An arginine on a beta strand is the most distinctive residue of this site, a long, charged side chain beside a small hydrophobic patch and an acidic turn. It belongs to the target, a thermonuclease family protein from Hyphomicrobiales, and the binder was a nanobody. All structures and effects on binding here were computed, and none was tested experimentally.

Target sequence: MPICNHGRRINCVVDGDTIWVDGEKIRLDSINAPEVQGRCDRERVLAARATERLSGLLSADAFEIARKGKDRYDRTLARVTISGRDVGTTLIGEGLAHAWHGQKRSWCSGP

Starting nanobody: QVQLVESGGGLVQAGGSLTLSCVASGRTDSINAMGWFRQAPGKEREFVAAISRSGKRTNYADSVKGRFTISRDDAKNTVYLQMNSLKPEETAVYYCAAYGVYGRRLRNLKPKYWGQGTQVTVSS

This is the structural model for those sequences.
Amino acid sequence: MPICNHGRRINCVVDGDTIWVDGEKIRLDSINAPEVQGRCDRERVLAARATERLSGLLSADAFEIARKGKDRYDRTLARVTISGRDVGTTLIGEGLAHAWHGQKRSWCSGP
Amino acid sequence: QVQLVESGGGLVQAGGSLTLSCVASGRTDSINAMGWFRQAPGKEREFVAAISRSGKRTNYADSVKGRFTISRDDAKNTVYLQMNSLKPEETAVYYCAAYGVYGRRLRNLKPKYWGQGTQVTVSS
Repeated sequence: MPICNHGRRINCVVDGDTIWVDGEKIRLDSINAPEVQGRCDRERVLAARATERLSGLLSADAFEIARKGKDRYDRTLARVTISGRDVGTTLIGEGLAHAWHGQKRSWCSGP
Repeated sequence: QVQLVESGGGLVQAGGSLTLSCVASGRTDSINAMGWFRQAPGKEREFVAAISRSGKRTNYADSVKGRFTISRDDAKNTVYLQMNSLKPEETAVYYCAAYGVYGRRLRNLKPKYWGQGTQVTVSS
């Protein structure tokens, strides 16, 4: 699935936790990816990597979308799986997203 | 836990038209596309047409292009198959199908849910 550009968004990846599928805007449930316009260079670099990785994962022939409702911004909250594996879990395991626990974790703070 | 209920089958003369309907109910949040297959006596079930959840992508079997039109009522979880210029060889049981996965080519995907079928008989 290509990364979104300036055109009409139908099937594309916005960033590490947001995609368009068939004209539907989907937010990956229970994760937070780094912001493309993040506050530091590390966050912006990780955001590009997360976006590219999600684009690559969704180039599979088929994937499942399990919809869980809509958020305040009318985005569909969903789990997306490929052959039974949640893409959100893959991104977390590769350090390209954080599990959502009620607060955003910083990408810019060191250990 | 998706149920599919077809309607609109029957007897029609060659060259005639029929509209099939299929209503989806239950856990429809897992449906990413819907479509139609048909099975003539002694033949394998074959793909006829499919439409994406949004209604923006359609696929047709080559044998029905230009004569059949698939459409979707987003509010009712209902798909329709308008069949025009029917031929006797299109006599078959027509099955509604629903897809659990999103994919690039709907006709290459395996449906997850099936209806019980509706008989279409085209007389010469």

Numbering is sequential along each chain and follows no antibody scheme. At the start, the binder's CDR1 met target Arg67, CDR2 met the turn at Asp22, and CDR3 lay along Ala62 to Glu64. Each step was made on the working design, the best so far.

## Step 1: Gln102

Binder tyrosine 102 was changed to glutamine. This CDR3 tyrosine had rested against target Asn11, Val21, Asp22 and Phe63, hydrogen bonding to Asn11 and pairing backbones with Phe63. On a first look, the change seemed to hurt predicted binding. The variant could not be placed reliably, perhaps because a polar amide covers the hydrophobic patch poorly.

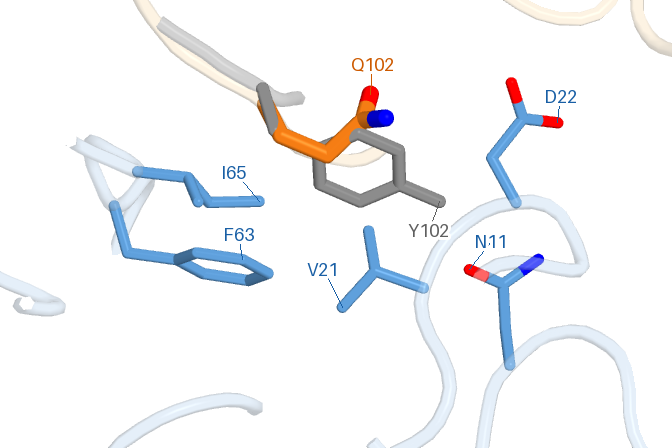
Tyrosine 102 to glutamine, with the old side chain gray, the new one orange, and target Asn11, Val21, Asp22 and Phe63 blue. In every panel, a dashed line is a polar contact in that particular model; the description keeps to bonds found in a majority of the models.

## Step 2: Phe30

Serine 30, which only grazed target Ile65 from CDR1, went to phenylalanine. Set against the working design, predicted affinity came out behind. No dependable binding mode emerged, so the cause is unclear, though this edge may lack room for a ring.

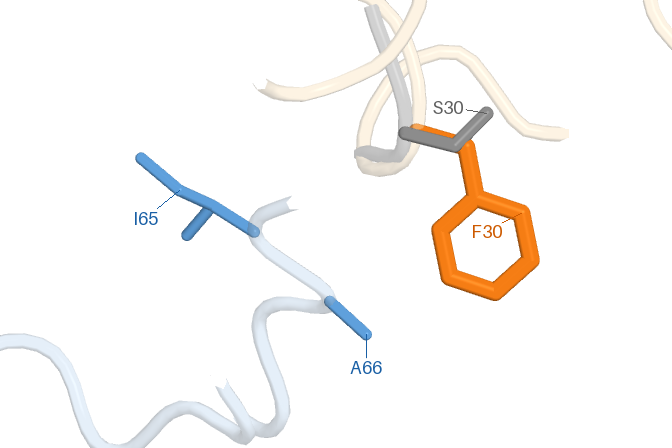
Serine 30 to phenylalanine, overlaid on the earlier pose near target Ile65 and Ala66.

## Step 3: Leu29, Asp54, Met102, Glu103

This step changed aspartate 29 to leucine, serine 54 to aspartate, tyrosine 102 to methionine and glycine 103 to glutamate. Binder Asp29 had made a backbone hydrogen bond to target Arg67, Ser54 had bonded to Asp22, Tyr102 had covered the patch, and Gly103 had brushed Asp61 and Ala62.

The affinity prediction was a decline, with no trustworthy placement. New carboxylates near target Asp22 and Asp61 may have been repelled, but no change was isolated.

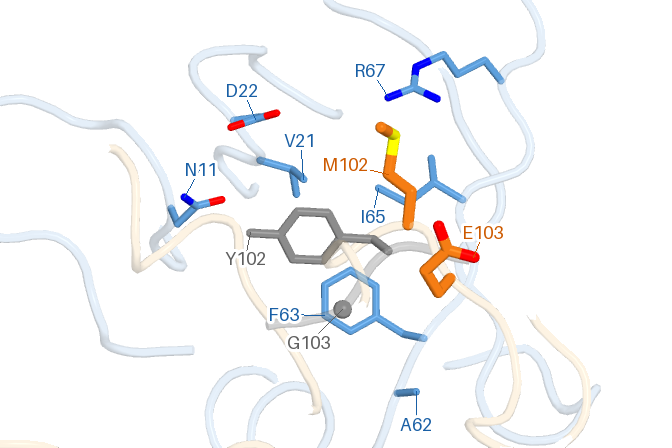
Tyrosine 102 to methionine and glycine 103 to glutamate, with target Val21, Asp22, Ala62 and Phe63.

## Step 4: Glu32

Asparagine 32 in CDR1, a hydrogen bond partner of target Arg67, went to glutamate. In the model this seemed to help binding greatly, and the variant became the working design. Glu32 formed a salt bridge with Arg67 and lay against target Ile65. Probably the carboxylate complemented the arginine's charge while the extra methylene supplied reach and nonpolar contact.

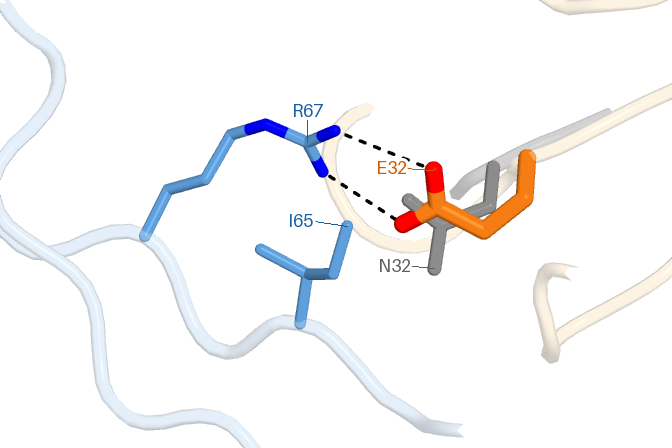
Asparagine 32 to glutamate, with target Ile65 and Arg67.

## Step 5: Ile102

Tyrosine 102, still bonded to target Asn11 and resting on Val21 and Phe63, went to isoleucine. Predicted affinity came out about even with the working design, which kept its tyrosine. Isoleucine retained the hydrophobic contacts and the backbone pairing with Phe63, while the Asn11 bond disappeared, as did binder Asp29's bond to target Arg67. A branched hydrocarbon apparently sufficed in this setting.

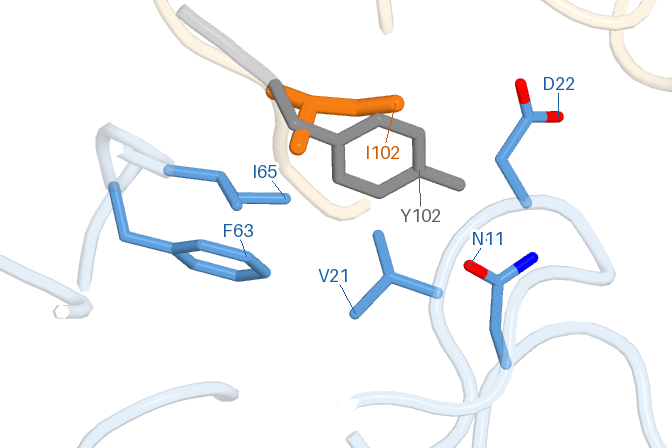
Tyrosine 102 to isoleucine, with target Asn11, Val21 and Phe63.

## Step 6: Gly29, Asp32, Gln54, Ile102

The changes were aspartate 29 to glycine, glutamate 32 to aspartate, serine 54 to glutamine and tyrosine 102 to isoleucine. The first two residues had held target Arg67, the serine Asp22, and the tyrosine Asn11 and the patch. Computed affinity showed a steep decline, and the binder's position became uncertain. Shortening the acid at 32 is a plausible cause, though any of the changes could have contributed.

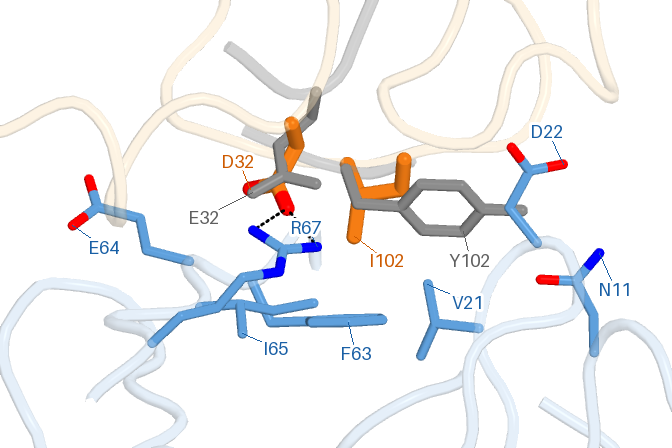
Tyrosine 102 to isoleucine and glutamate 32 to aspartate, with target Val21, Phe63, Ile65 and Arg67.

## Step 7: Phe102

Changing tyrosine 102 to phenylalanine removed the hydroxyl from the residue that bonded to target Asn11 and covered the patch. The change looked neutral for predicted binding and was not kept. The ring contacted target Val21, Asp22 and Phe63 and the backbone pairing survived, though binder Ser54 lost some hydrogen bonding to Asp22. The Asn11 bond thus seemed dispensable here.

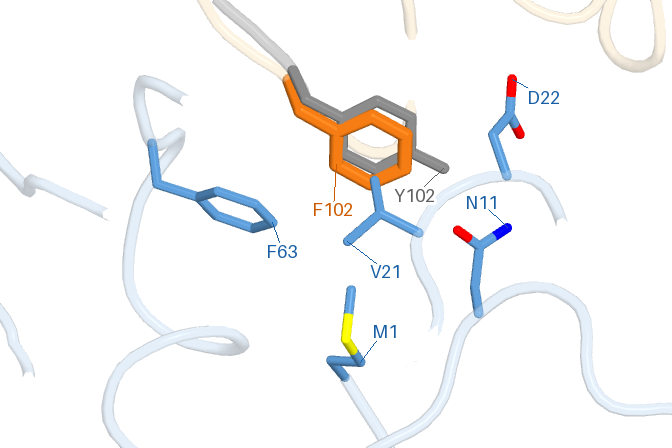
Tyrosine 102 to phenylalanine, with target Asn11, Val21, Asp22 and Phe63.

## Step 8: Ser32

Glutamate 32, which bridged to target Arg67 and leaned on Ile65, went to serine. Against the working design, modelled affinity fell far behind, and no convincing complex formed. Serine is short and uncharged, so it presumably could replace neither contact.

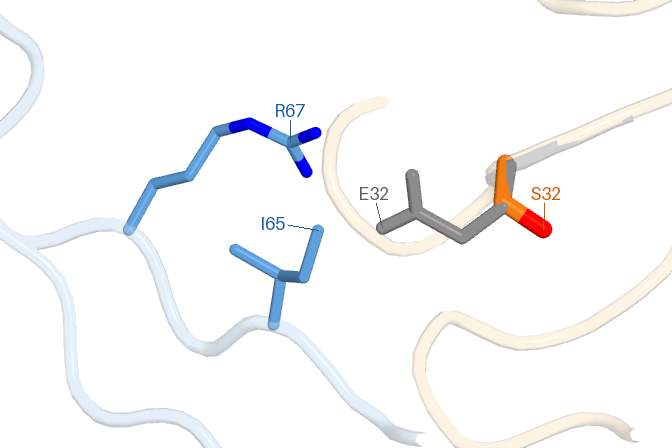
Glutamate 32 to serine, overlaid on the earlier pose with target Ile65 and Arg67.

## Step 9: Asp32

Glutamate 32 went to aspartate, keeping the charge that faced target Arg67 but shortening the chain that touched Ile65. The prediction was a large drop in affinity, without a reliable placement. Charge alone appeared insufficient, probably because the carboxylate needed glutamate's reach to meet the arginine with the other loops seated.

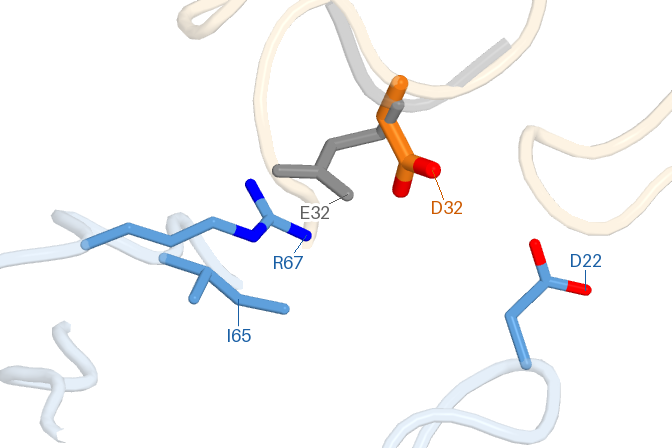
Glutamate 32 to aspartate, overlaid on the earlier pose with target Asp22, Ile65 and Arg67.

## Step 10: Asp102

Tyrosine 102, lying over target Val21 and Phe63, went to aspartate. This seemed to hurt predicted binding badly, and the model settled on no clear arrangement. Burying a carboxylate against hydrophobic residues is costly, and nearby target Asp22 may have added repulsion.

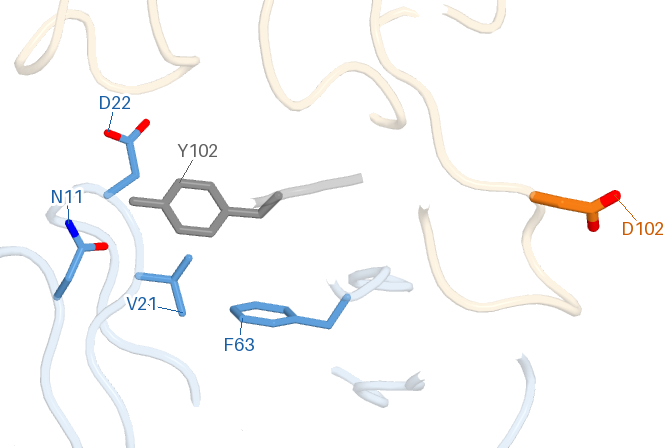
Tyrosine 102 to aspartate, overlaid on the earlier pose with target Val21, Asp22 and Phe63.

## Step 11: Thr52

Serine 52 in CDR2, hydrogen bonded to target Asp22, went to threonine. Predicted affinity came out ahead, and Thr52 joined Glu32 in the working design. Threonine kept the bond and also nestled against Asp22. Binder Lys56 gained contact with target Gly23, while binder Val101 lost contact with Glu64. The added methyl probably tightened the fit at the turn without sacrificing the hydroxyl.

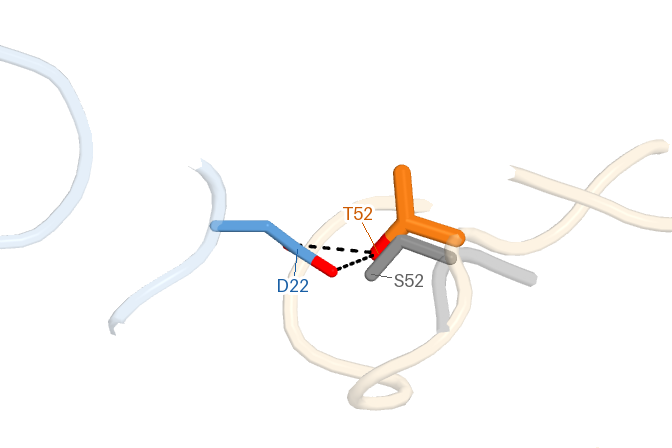
Serine 52 to threonine, with target Asp22.

## Step 12: Ile102 with Thr52 present

Tyrosine 102, now touching target Asn11, Val21, Asp22 and Phe63, was again changed to isoleucine. Computed affinity declined sharply from the working design. Isoleucine held Val21 and Phe63 as before, without the Asn11 bond. Binder Val101 regained target Glu64, but binder Asp29 lost its bond to Arg67 and Ser54 some of its bonding to Asp22. The same change was neutral in step 5, so its cost seemed to depend on CDR2, in a way the contacts only partly explain.

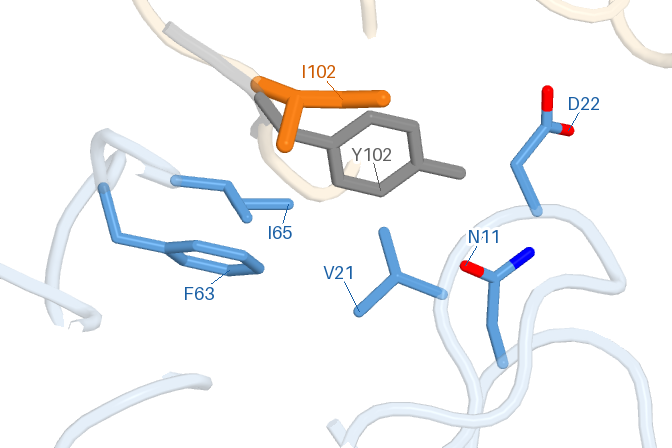
Tyrosine 102 to isoleucine, with target Asn11, Val21, Asp22 and Phe63.

## Step 13: Asn32

Glutamate 32, the partner of target Arg67 and Ile65, went back to asparagine. The reversal seemed to hurt modelled binding severely and left the placement doubtful. Losing the salt bridge probably removed an anchor that Thr52 could not make up for.

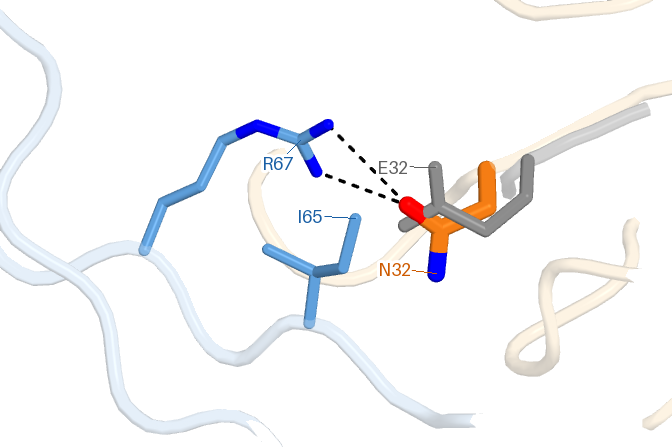
Glutamate 32 to asparagine, with target Ile65 and Arg67.

## Step 14: Asp32, Ser52, Ala54, Gln103

This step changed glutamate 32 to aspartate, threonine 52 to serine, serine 54 to alanine and glycine 103 to glutamine. The glutamate had held target Arg67, both hydroxyl residues had bonded to Asp22, and the glycine had skimmed Ala62. Expected affinity came out far behind, with no credible complex. Asp32 alone had caused a large predicted loss, and removing the hydroxyl at 54 may have compounded it.

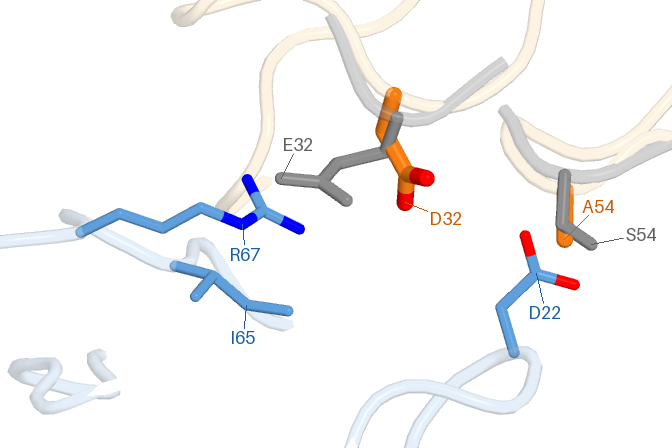
Glutamate 32 to aspartate and serine 54 to alanine, overlaid on the earlier pose with target Asp22, Ile65 and Arg67.

## Step 15: Tyr29, Gln32, Ser103, Gln104

Aspartate 29 went to tyrosine, glutamate 32 to glutamine, glycine 103 to serine and arginine 104 to glutamine. The first pair had bonded to target Arg67, and the second had lightly touched Ala62 and Ser59. The estimate was a large decline in affinity.

Binder Gln32 still hydrogen bonded to Arg67, which Tyr29 only brushed. Binder Ser103 bonded to the Asp61 backbone and met Ala62, and Gln104 grazed Asp61. The lost salt bridge is the likeliest cause, though it was not isolated.

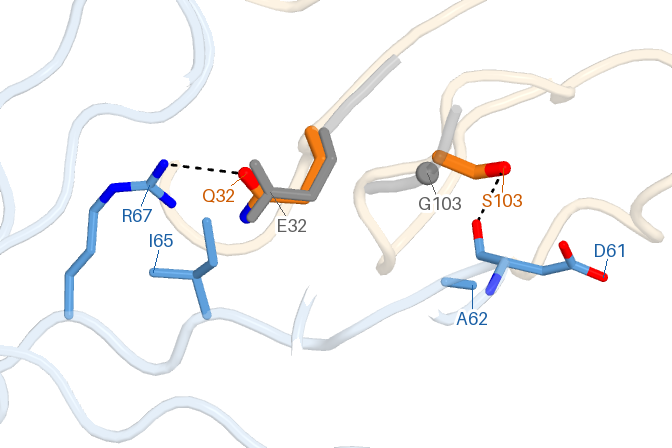
Glutamate 32 to glutamine and glycine 103 to serine, with target Asp61, Ala62, Ile65 and Arg67.

## Step 16: Phe53, Lys57, Glu100, Ser102

The changes were arginine 53 to phenylalanine, arginine 57 to lysine, glycine 100 to glutamate and tyrosine 102 to serine. Binder Arg53 had lain against target Arg67 despite their like charges, Arg57 had skimmed Asn11 and Asp22, Gly100 had grazed Glu64, and Tyr102 had covered the patch. Together they seemed to hurt predicted binding greatly, leaving no well-defined complex. Serine may have left the patch uncovered, and the new glutamate may have repelled target Glu64.

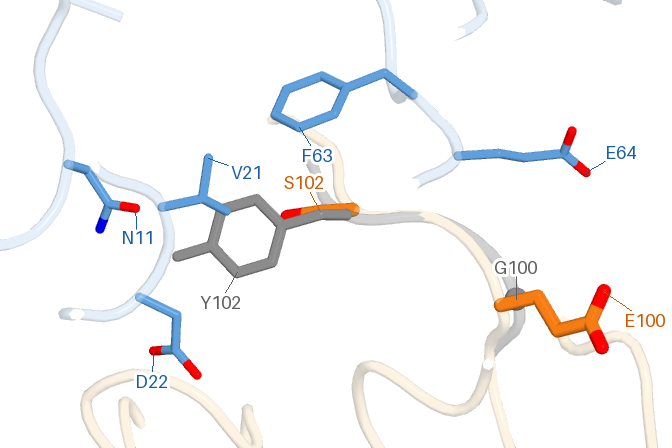
Tyrosine 102 to serine and glycine 100 to glutamate, overlaid on the earlier pose with target Val21, Phe63 and Glu64.

## Step 17: Asn54, Arg55, Ser57, Ile102

Serine 54 went to asparagine, glycine 55 to arginine, arginine 57 to serine and tyrosine 102 to isoleucine. The serine had bonded to target Asp22, the glycine had no lasting contact, the arginine had skimmed Asn11 and Asp22, and the tyrosine had held Asn11 and the patch. Predicted affinity came out ahead of the working design, and all four changes were carried forward.

Binder Asn54 sat against Asp22 with hydrogen bonds involving the backbones, while Arg55 and Ser57 made only glancing contact. Binder Arg53 and Lys56 gained backbone bonds to Asp22, and Lys56 reached target Ile10. Ile102 kept the patch and the pairing with Phe63. A better-seated CDR2 may have offset isoleucine's earlier cost, but no single change can take the credit.

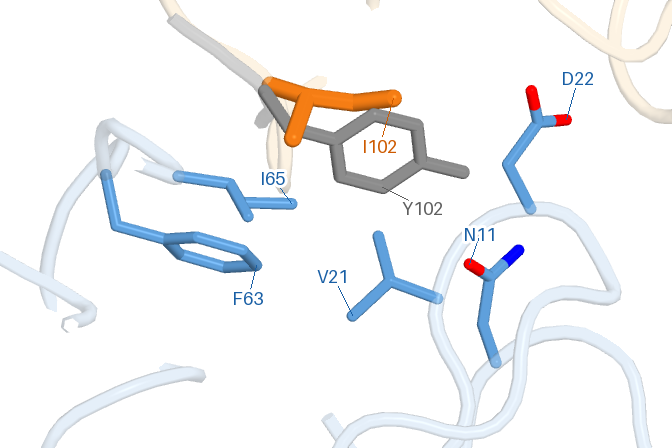
Tyrosine 102 to isoleucine, with target Asn11, Val21, Asp22 and Phe63.

## Step 18: Lys104

Arginine 104 went to lysine. By now this arginine bonded to the backbones of target Ser59 and Ala60 and lay along Ala60, Asp61 and Ala62. Computed affinity showed no real departure from the working design, so arginine stayed. Lysine kept those hydrogen bonds and the packing against Asp61 and Ala62, suggesting that either long cation suits the carbonyls at this helix end.

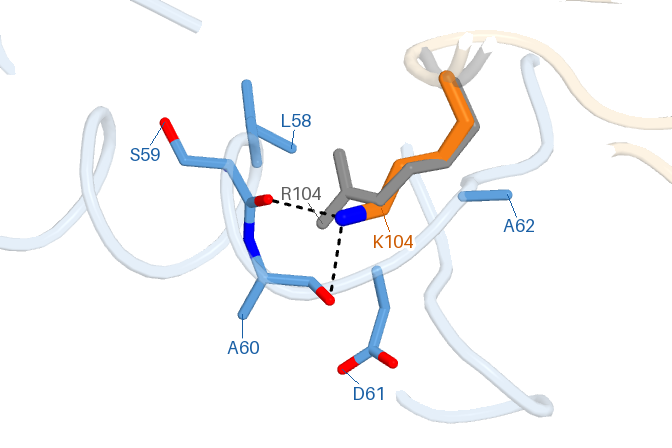
Arginine 104 to lysine, with target Ser59, Ala60, Asp61 and Ala62.

## What the predictions favor

The best design came from step 17, carried Glu32, Thr52, Asn54, Arg55, Ser57 and Ile102, and was predicted to bind far better than the start.

Final nanobody: QVQLVESGGGLVQAGGSLTLSCVASGRTDSIEAMGWFRQAPGKEREFVAAITRNRKSTNYADSVKGRFTISRDDAKNTVYLQMNSLKPEETAVYYCAAYGVIGRRLRNLKPKYWGQGTQVTVSS

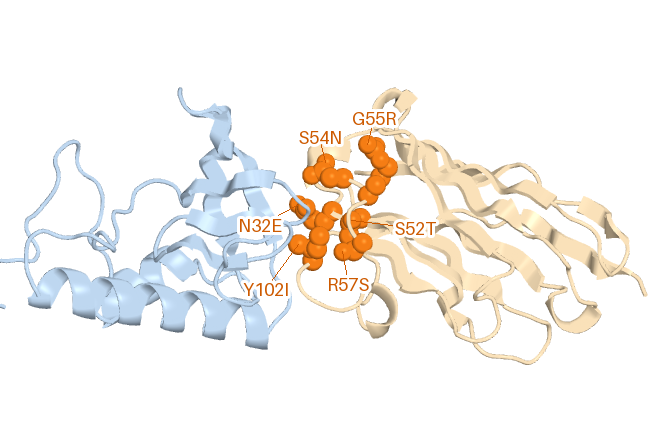
The final complex, with the target pale blue, the binder pale orange and side chains that differ from the start as orange spheres.

Above all, the predictions favor glutamate at binder position 32, with the charge and length to pair with target Arg67 across Ile65. Every shorter or neutral replacement fared much worse. Around target Asp22 they favor a close-fitting CDR2, with threonine at 52, a small neutral hydrogen bonding residue at 54, and backbone bonds from 53 and 56.

Position 102 appears to need a sizeable hydrophobic side chain over target Val21 and Phe63, with its backbone paired to Phe63. Aromatic rings served, whereas isoleucine depended on the accompanying CDR2. At 104, arginine or lysine suited the helix end. The predictions argue against small or strongly polar residues at 102, a bulky ring at 30 and, more tentatively, new acids facing target Asp22, Asp61 or Glu64.